# Sequence changes in a minibinder against a Halobacillus nucleotidyltransferase domain

The target was a nucleotidyltransferase domain-containing protein from Halobacillus.

Target sequence: MIPISIIEQITIIADNFSTIDRILLFGSRAYGDHQEDSDIDLAVIAPRMQQFEWLDFSDEIEDKVETLLSIDLIKWEGAPETLQQEINNCYQIVYSRN

Starting binder sequence: MSRRQRRRQRLLRLLLRRRRLKRRFRRKARPLRLELRRAYLALKAGGISKETYNRVYRRIMAEYKAAYRAYKRAVAQ

Predicted structure:
């Protein structure tokens, strides 16, 4: 789980990147077995996103999301199939483009 | 100061140290990001070839990944 304020900040940023389809929370915070200092693990679904956009998005997340926790981003399309299956088994939707 | 307070203080100092290391990494990464963006825009505008873009891309990503690995090593210390 992550605070609503963090979800709202991520949404504001993601809306500026038209190539982002969805963002999923996974890992210990999606399972609910995390520690206070556990990372925020996010999978970004963006099949048309260029590498420079990915770096820009990553930097905006680090710059503008107000948290001391590490936010670890992965691009869904580049993740190994086993990781994709793990995420599909337990995730929470953080962002979905309308 | 209680044992619980000392644990919370140590956690806070750890998180703040990680934040400072991340800011240092971001400062180092910024020119690489901007250069990659400029190269992509030049490619799309016909100002450079795809071959030239790929050379620039590979160099920038190698430097970016090296900086990222150094940052993660520092966080682990």
């Amino acid at each position: 789980m992550i605070p609503i304020s963090i979800i709202e900040q991520i949404t504001i940023i993601a809306d500026n990147f038209s190539t982002i389809d969805r963002i999923l929370l996974f890992g210990s915070r999606a399972y609910g077995d995390h520690q206070e200092d556990s990372d925020i693990d996010l999978a970004v679904i963006a099949p048309r996103m260029q590498q420079f956009e990915w770096l820009d998005f990553s930097d905006e997340i680090e710059d503008k999301v107000e948290t001391l926790l590490s936010i670890d981003l992965i691009k869904w399309e580049g993740a190994p199939e086993t990781l994709q299956q793990e995420i599909n088994n337990c995730y929470q939707i953080v962002y979905s483009r309308n | 100061m209680s044992r619980r307070q000392r644990r919370r203080q140590r956690l806070l100092r750890l998180l703040l140290r990680r934040r400072r290391l991340k800011r240092r990494f971001r400062r180092k990464a910024r020119p690489l990001r901007l250069e990659l963006r400029r190269a992509y825009l030049a490619l799309k505008a016909g100002g450079i070839s795809k071959e030239t873009y790929n050379r620039v891309y590979r160099r920038i990503m190698a430097e970016y990944k090296a900086a990222y690995r150094a940052y993660k090593r520092a966080v682990a210390q």

All structures, and the effect of every sequence change, were computed rather than measured.

(1) The change R37M made the starting design a much poorer predicted binder. Arg37, in the binder's first helix, had rested against the target's Phe52, whereas the variant could not be placed reliably on the target. Methionine preserves a flexible hydrocarbon stretch, so the loss suggests that arginine's charged tip mattered on this acidic surface. The starting design remained the incumbent.

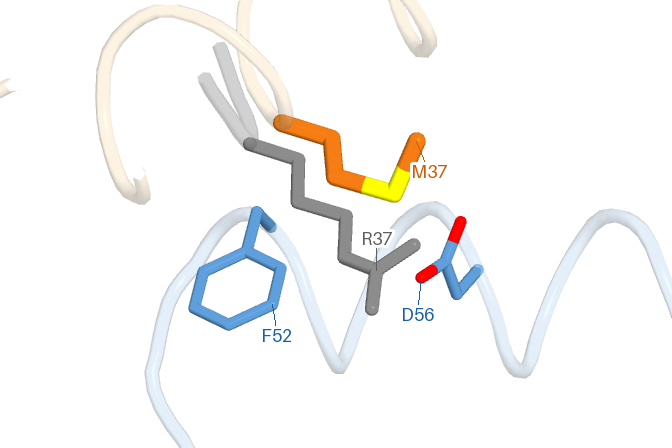
R37M beside target Phe52 and Asp56, with the old side chain in gray, the new one in orange and target residues in blue. In every panel, a dashed line is a polar contact in that particular model; the description keeps to bonds found in a majority of the models.

(2) With Y57E, in the second helix, predicted affinity was much higher. Glutamate lay against the target's Gln51, as tyrosine had. Elsewhere, the binder's Leu36 and Met61 reached target Leu55 and its Lys22 hydrogen-bonded to the backbone of target Glu62, while Leu11 left the interface. Removing the bulky ring may have let the helices settle more closely. This design became the incumbent.

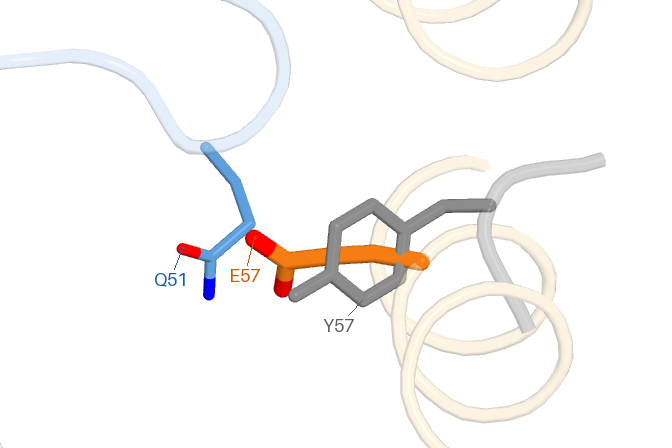
Y57E beside the target's Gln51.

(3) Together, L36M and R37N were predicted to destabilize the complex greatly. Methionine kept leucine's contacts with target Phe52 and Leu55 but lost Gln51. Arg37, which in the incumbent formed a salt bridge with target Asp56, gave way to a neutral hydrogen bond. Losing that charge was a plausible cause, in line with design 1, although the two changes could not be separated. Neither was kept.

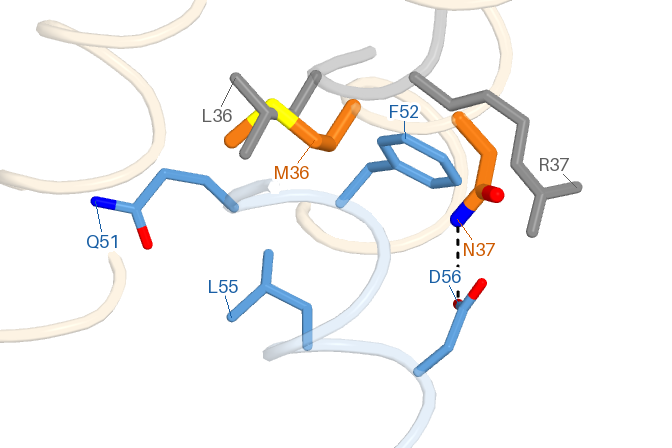
L36M and R37N with target Gln51, Phe52, Leu55 and Asp56.

(4) The design carrying R19E, Y64H and A76K was predicted to bind more tightly. Positions 19 and 76 had no lasting contact with the target before or after. In the second helix, His64 preserved tyrosine's contact with target Leu55 and also lay against Asp59, to which it hydrogen-bonded. A compact polar ring suits such a border between hydrophobic and acidic residues, though its share of the gain was not isolated. All three changes passed into the new incumbent.

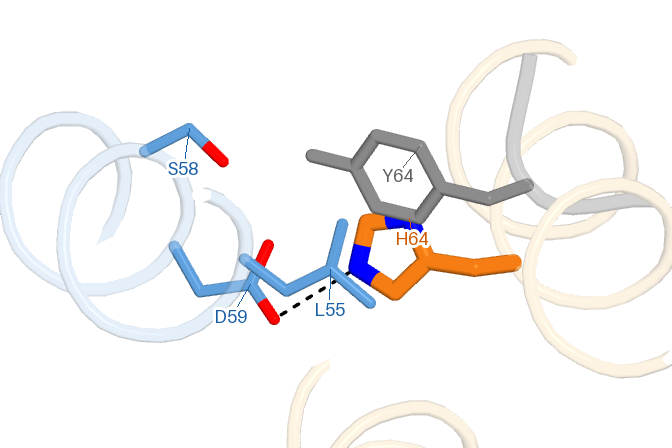
Y64H with target Leu55, Ser58 and Asp59.

(5) When R26L and E57A were combined, computed binding went up. Leu26 traded arginine's salt bridge with target Asp63 for simple packing, and the binder's Arg23 took over the ionic pairing. Ala57 only grazed target Gln51, suggesting that the benefit in design 2 had not depended on glutamate's charge. Neither change could be credited alone, and the pair was carried forward as the incumbent.

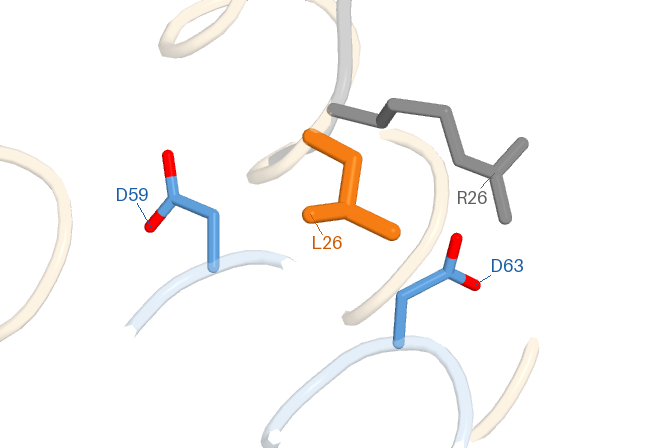
R26L near the target's Asp59 and Asp63.

(6) H64W lowered predicted affinity. Tryptophan retained the contact with target Leu55 and the hydrogen bond to Asp59, but packed against Ser58 instead of Asp59. In the first helix, the binder's Phe25 lost its contact with Asp59 and Lys22 stopped packing against target Asp63. The larger ring may have shifted the binder slightly, and histidine was retained.

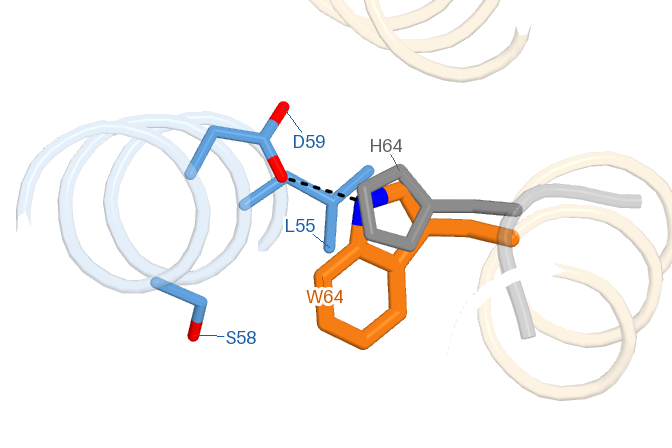
H64W with target Leu55, Ser58 and Asp59.

(7) Computed binding fell sharply with K22H. Lys22 had lain along target Asp63 and hydrogen-bonded to its backbone. Histidine still touched Asp63 but bonded to the backbone of Glu62, and the salt bridge from the binder's Arg23 to Asp63 disappeared. A short, mostly neutral ring probably complemented this acidic patch less well than a long cation. The incumbent stood.

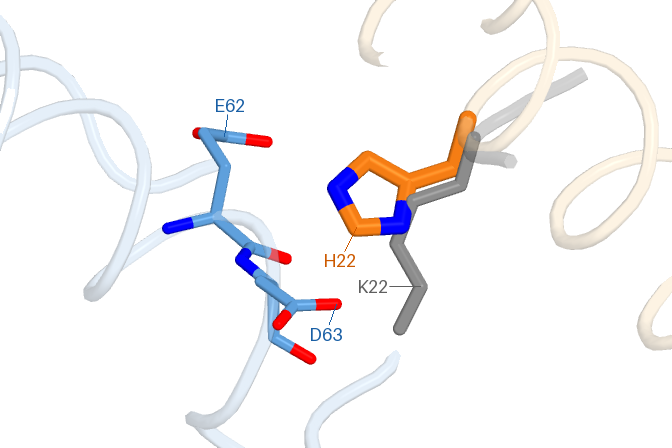
K22H beside the target's Glu62 and Asp63.

(8) A29V, L36H and Y71R gave a far poorer predicted binder, with no dependable binding mode. In the incumbent, Ala29 had brushed target Asp59, Leu36 had nestled among Gln51, Phe52 and Leu55, and Tyr71 had hydrogen-bonded to Glu62. Polar histidine may have been ill suited to leucine's largely hydrophobic site, but any of the changes could have contributed. All were discarded.

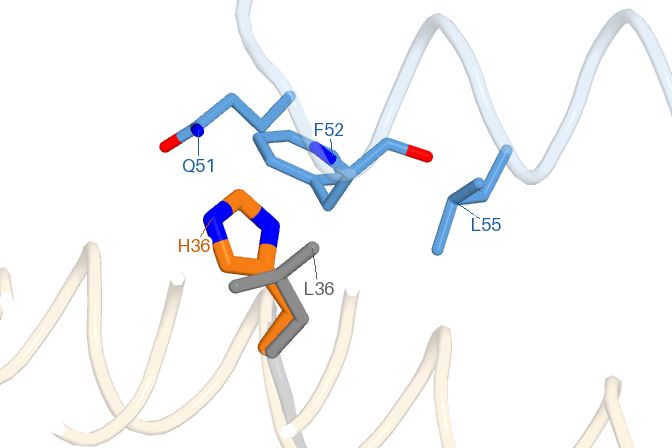
L36H near target Gln51, Phe52 and Leu55, with the variant superimposed on the earlier design's pose.

(9) The combination of L26F, A57K and M61W was predicted to bind much more weakly. Each new side chain touched more of the target: Phe26 added Asp59, Lys57 leaned on Gln51, and Trp61 spread from Leu55 to Gln51 and Trp54. However, the binder's Leu36 lost target Leu55, and its Arg23 lost the salt bridge to Asp63. The added bulk may have disturbed existing contacts, and the design was set aside.

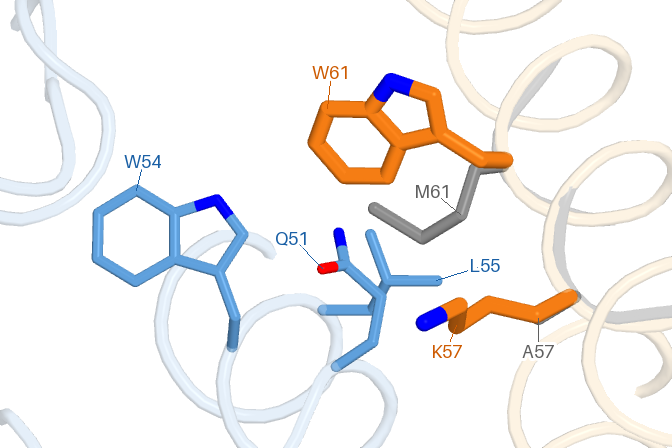
M61W and A57K with target Gln51, Trp54 and Leu55.

(10) Predicted affinity was far lower after K22E, F25Y and L26F, and no reliable complex emerged. The original residues had faced the target's acidic stretch, with Phe25 on Asp59 and both Lys22 and Leu26 on Asp63. Repulsion between Glu22 and those carboxylates was a likely, though untested, explanation. The incumbent was unchanged.

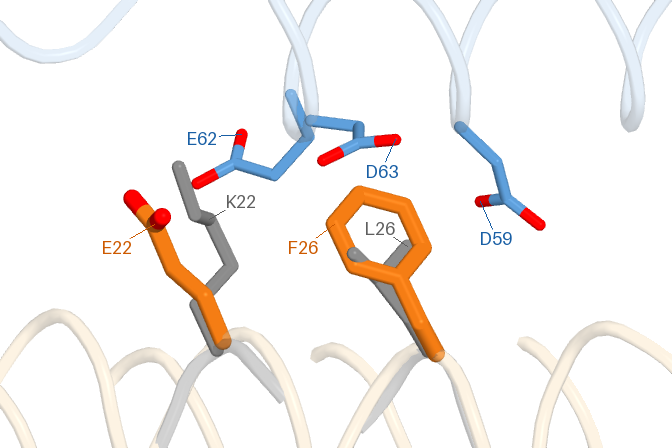
K22E and L26F near target Asp59, Glu62 and Asp63, with the variant superimposed on the earlier design's pose.

(11) L15Y with H64N was predicted to destabilize the complex severely. The binder adopted a different pose, in which position 15, formerly against the target's loop residue Leu68, met Ile74, Ala79 and Leu83 and hydrogen-bonded to the backbone of Lys75. Asn64 made no persistent contact. Losing histidine's hold on target Leu55 and Asp59 may have permitted the move, but the tyrosine could also have driven it. Both changes were dropped.

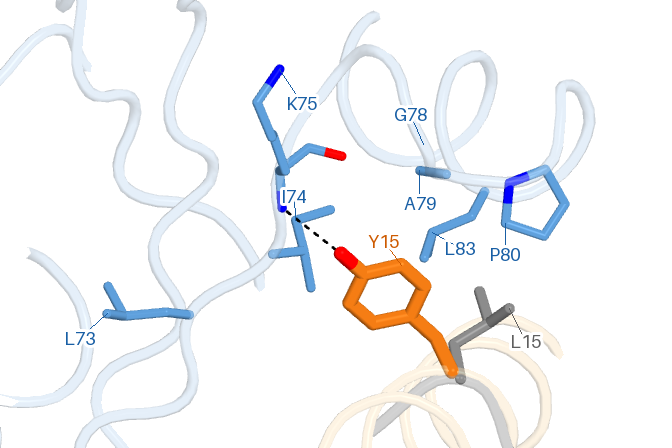
L15Y near target Ile74, Lys75, Ala79 and Leu83, with the old binder superimposed on the new pose.

(12) On its own, H64K sent computed binding steeply down and left the binder without a well-defined position. Although lysine could in principle pair with target Asp59, its flexible chain probably could not reproduce the way a ring covered Leu55 while presenting a hydrogen-bonding group. Positive charge alone was evidently insufficient here, and His64 stayed.

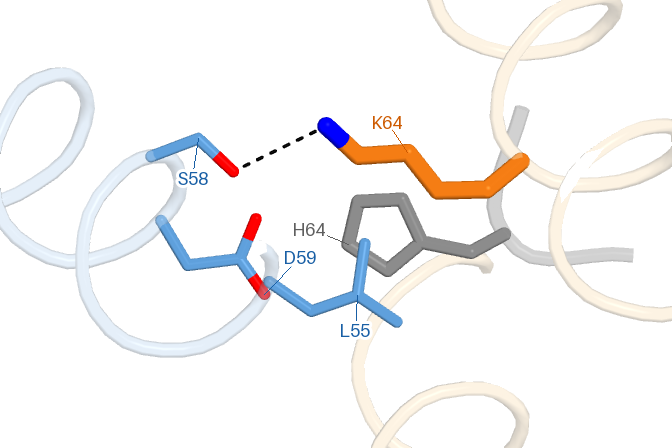
H64K with target Leu55, Ser58 and Asp59.

(13) L15I and Y40F left predicted affinity essentially unchanged. Ile15 made only glancing contact with target Leu68, while Phe40 lay against Gln50 and Phe52 just as tyrosine had. Unless the effects cancelled, neither the tyrosine hydroxyl nor close packing at position 15 contributed much. The incumbent was retained.

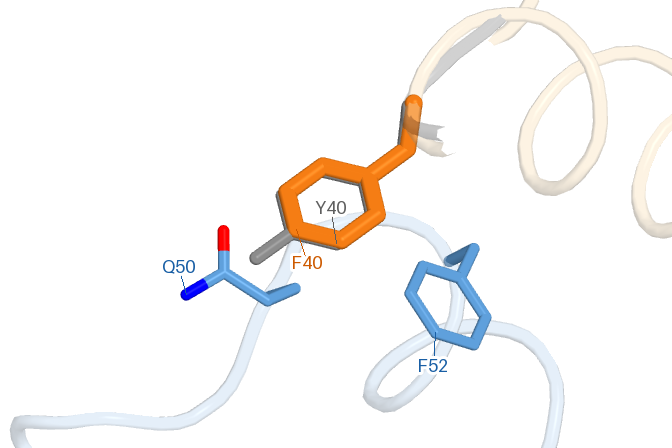
Y40F beside the target's Gln50 and Phe52.

(14) The design with L26F, H64Y and Y71F was a poorer predicted binder. Phe26 extended to target Asp59 and Glu62, and Tyr64 kept histidine's contacts while adding Ser58. Phe71, lacking a hydroxyl, still touched target Glu62 but could not hydrogen-bond to it. The binder's Lys22 and Arg23 also let go of target Asp63. These losses may have outweighed the broader packing, and none of the changes was adopted.

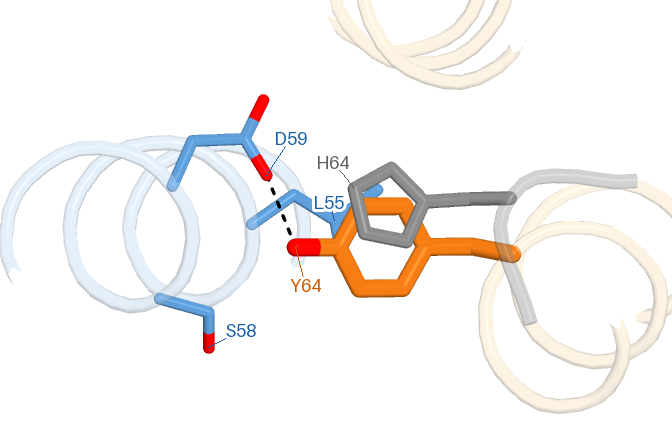
H64Y with target Leu55, Ser58 and Asp59.

(15) With L36Y, Y40F and Y71I, the binder was predicted to bind far more weakly and had no trustworthy pose. Since Y40F had been tolerated in design 13, suspicion fell on the other changes. Tyr36 may have crowded the site formed by target Gln51, Phe52 and Leu55, and Ile71 could not supply the hydrogen bond to Glu62. The incumbent remained.

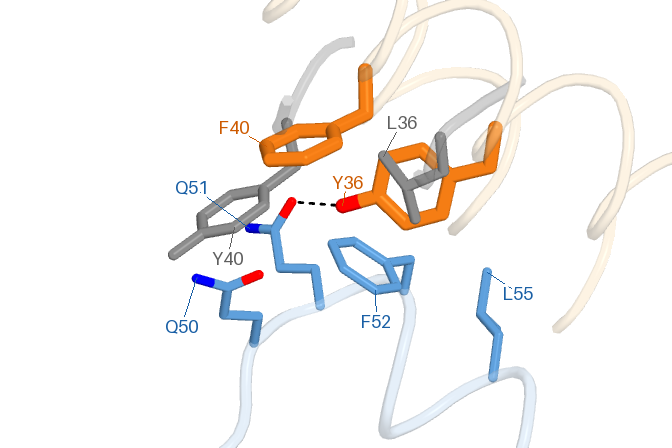
L36Y and Y40F with target Gln50, Gln51, Phe52 and Leu55.

(16) R18H made no appreciable difference to computed binding. Arg18 had lain against target Leu68 and hydrogen-bonded to its backbone, whereas histidine scarcely reached it. The binder's Lys22 switched its hydrogen bond from target Asp63 to Glu62, and Arg23 lost its salt bridge. Both the loop contact and that bridge therefore appeared dispensable, although the change was not taken up.

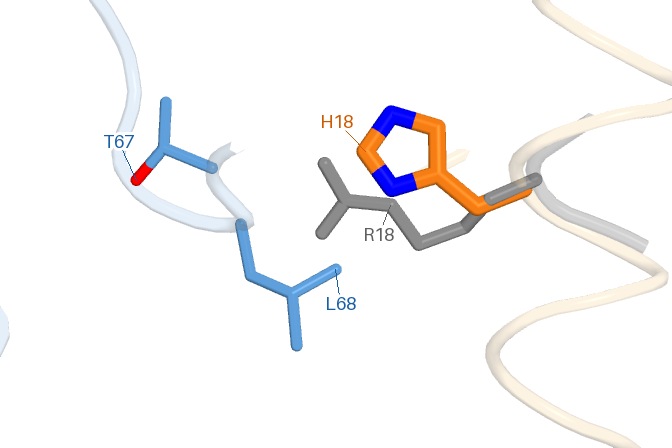
R18H near the target's Thr67 and Leu68.

(17) F25W, L36P and Y71A together produced a much lower predicted affinity, and the binder could not be positioned with any certainty. The replaced residues had contacted target Asp59, the patch around Phe52, and Glu62, respectively. Proline probably distorted the first helix, while alanine removed the hydrogen-bonding ring at position 71, but their separate costs were unknown. The design was not kept.

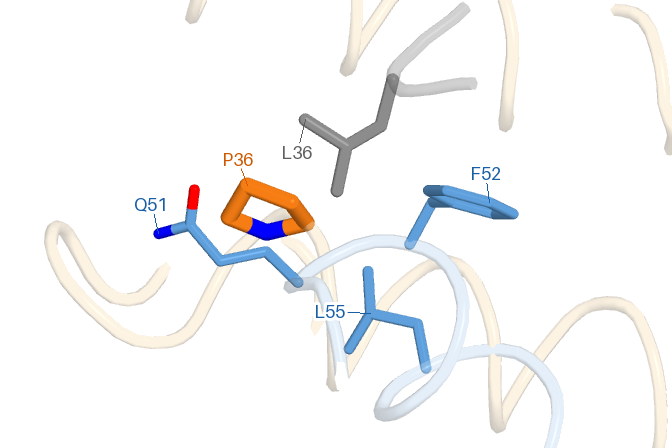
L36P near target Gln51, Phe52 and Leu55, with the variant superimposed on the earlier design's pose.

(18) Predicted affinity was about the same after K72R, near the end of the second helix. Arginine preserved lysine's salt bridge with target Glu62 and added a hydrogen bond to Ser70, while the binder's Arg23 lost its pairing with target Asp63. Either cation seemed adequate at this position, and the incumbent kept its lysine.

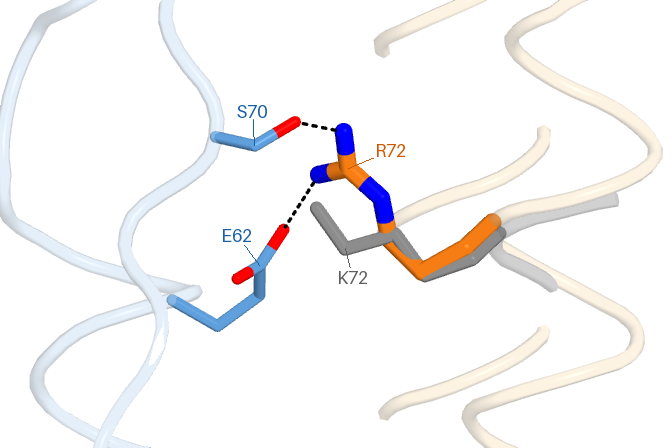
K72R with the target's Glu62 and Ser70.

(19) The changes K22R, R37Q and H64N were predicted to destabilize the complex strongly, and no credible pose was obtained. The original residues had engaged target Asp63, Phe52, and Leu55 with Asp59, respectively. Arg22 conserved the charge, but Gln37 removed a cation and Asn64 removed a ring, echoing designs 1 and 12. Those losses were the likelier causes, and the changes were rejected.

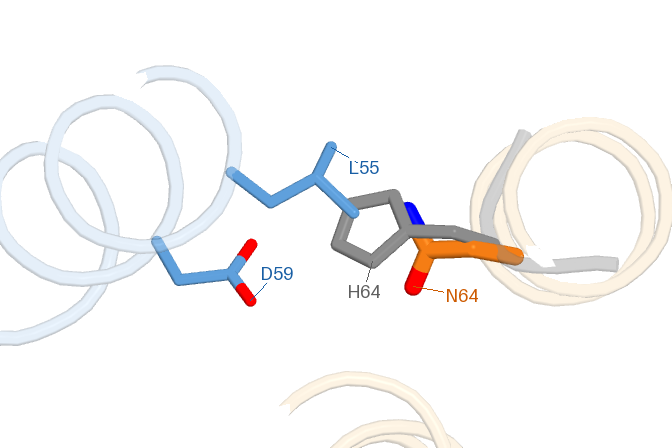
H64N near target Leu55 and Asp59, with the variant superimposed on the earlier design's pose.

The best design overall was design 5, which differed from the start by R19E, R26L, Y57A, Y64H and A76K. It had a confidently modelled interface and was predicted to bind much more tightly than the starting design.

Final binder sequence: MSRRQRRRQRLLRLLLRRERLKRRFLRKARPLRLELRRAYLALKAGGISKETYNRVARRIMAEHKAAYRAYKRAVKQ

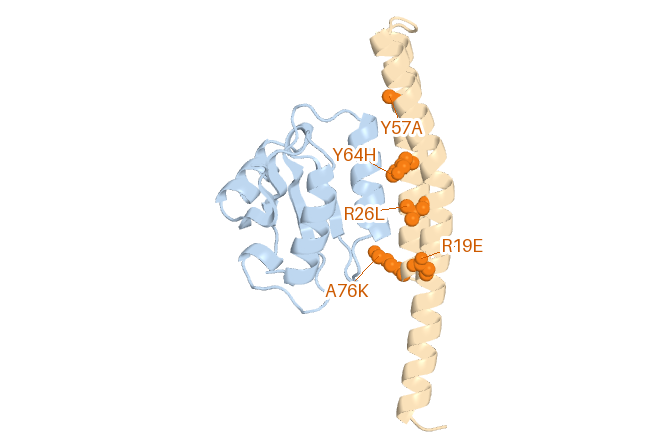
The final complex, with the target in pale blue, the binder in pale orange and the side chains that differ from the start as orange spheres.

The predictions favored a binder that covered the target's Phe52 and Leu55 and complemented the adjoining Asp56, Asp59, Glu62 and Asp63. On the binder, Leu36, Met61 and an aromatic residue at position 40 covered the hydrophobic patch, with a side chain smaller than tyrosine preferred at 57. Single changes gave the clearest support to arginine at 37, lysine at 22 and the compact, hydrogen-bonding ring of histidine at 64. Arg33, which bridged to target Asp56 and Asp59, was never varied. Opposite target Glu62, position 72 accepted lysine or arginine, while Tyr71, like Leu36, was replaced only in combinations, all with lower predicted affinity. Contacts with the target's Leu68 loop seemed less important.

The predictions argued against removing the positive charge at binder positions 22 or 37, replacing the ring at 64 with a flexible chain, and, less certainly, adding bulk at 26, 36 or 61. Larger side chains often touched more of the target yet gave poorer predicted binders.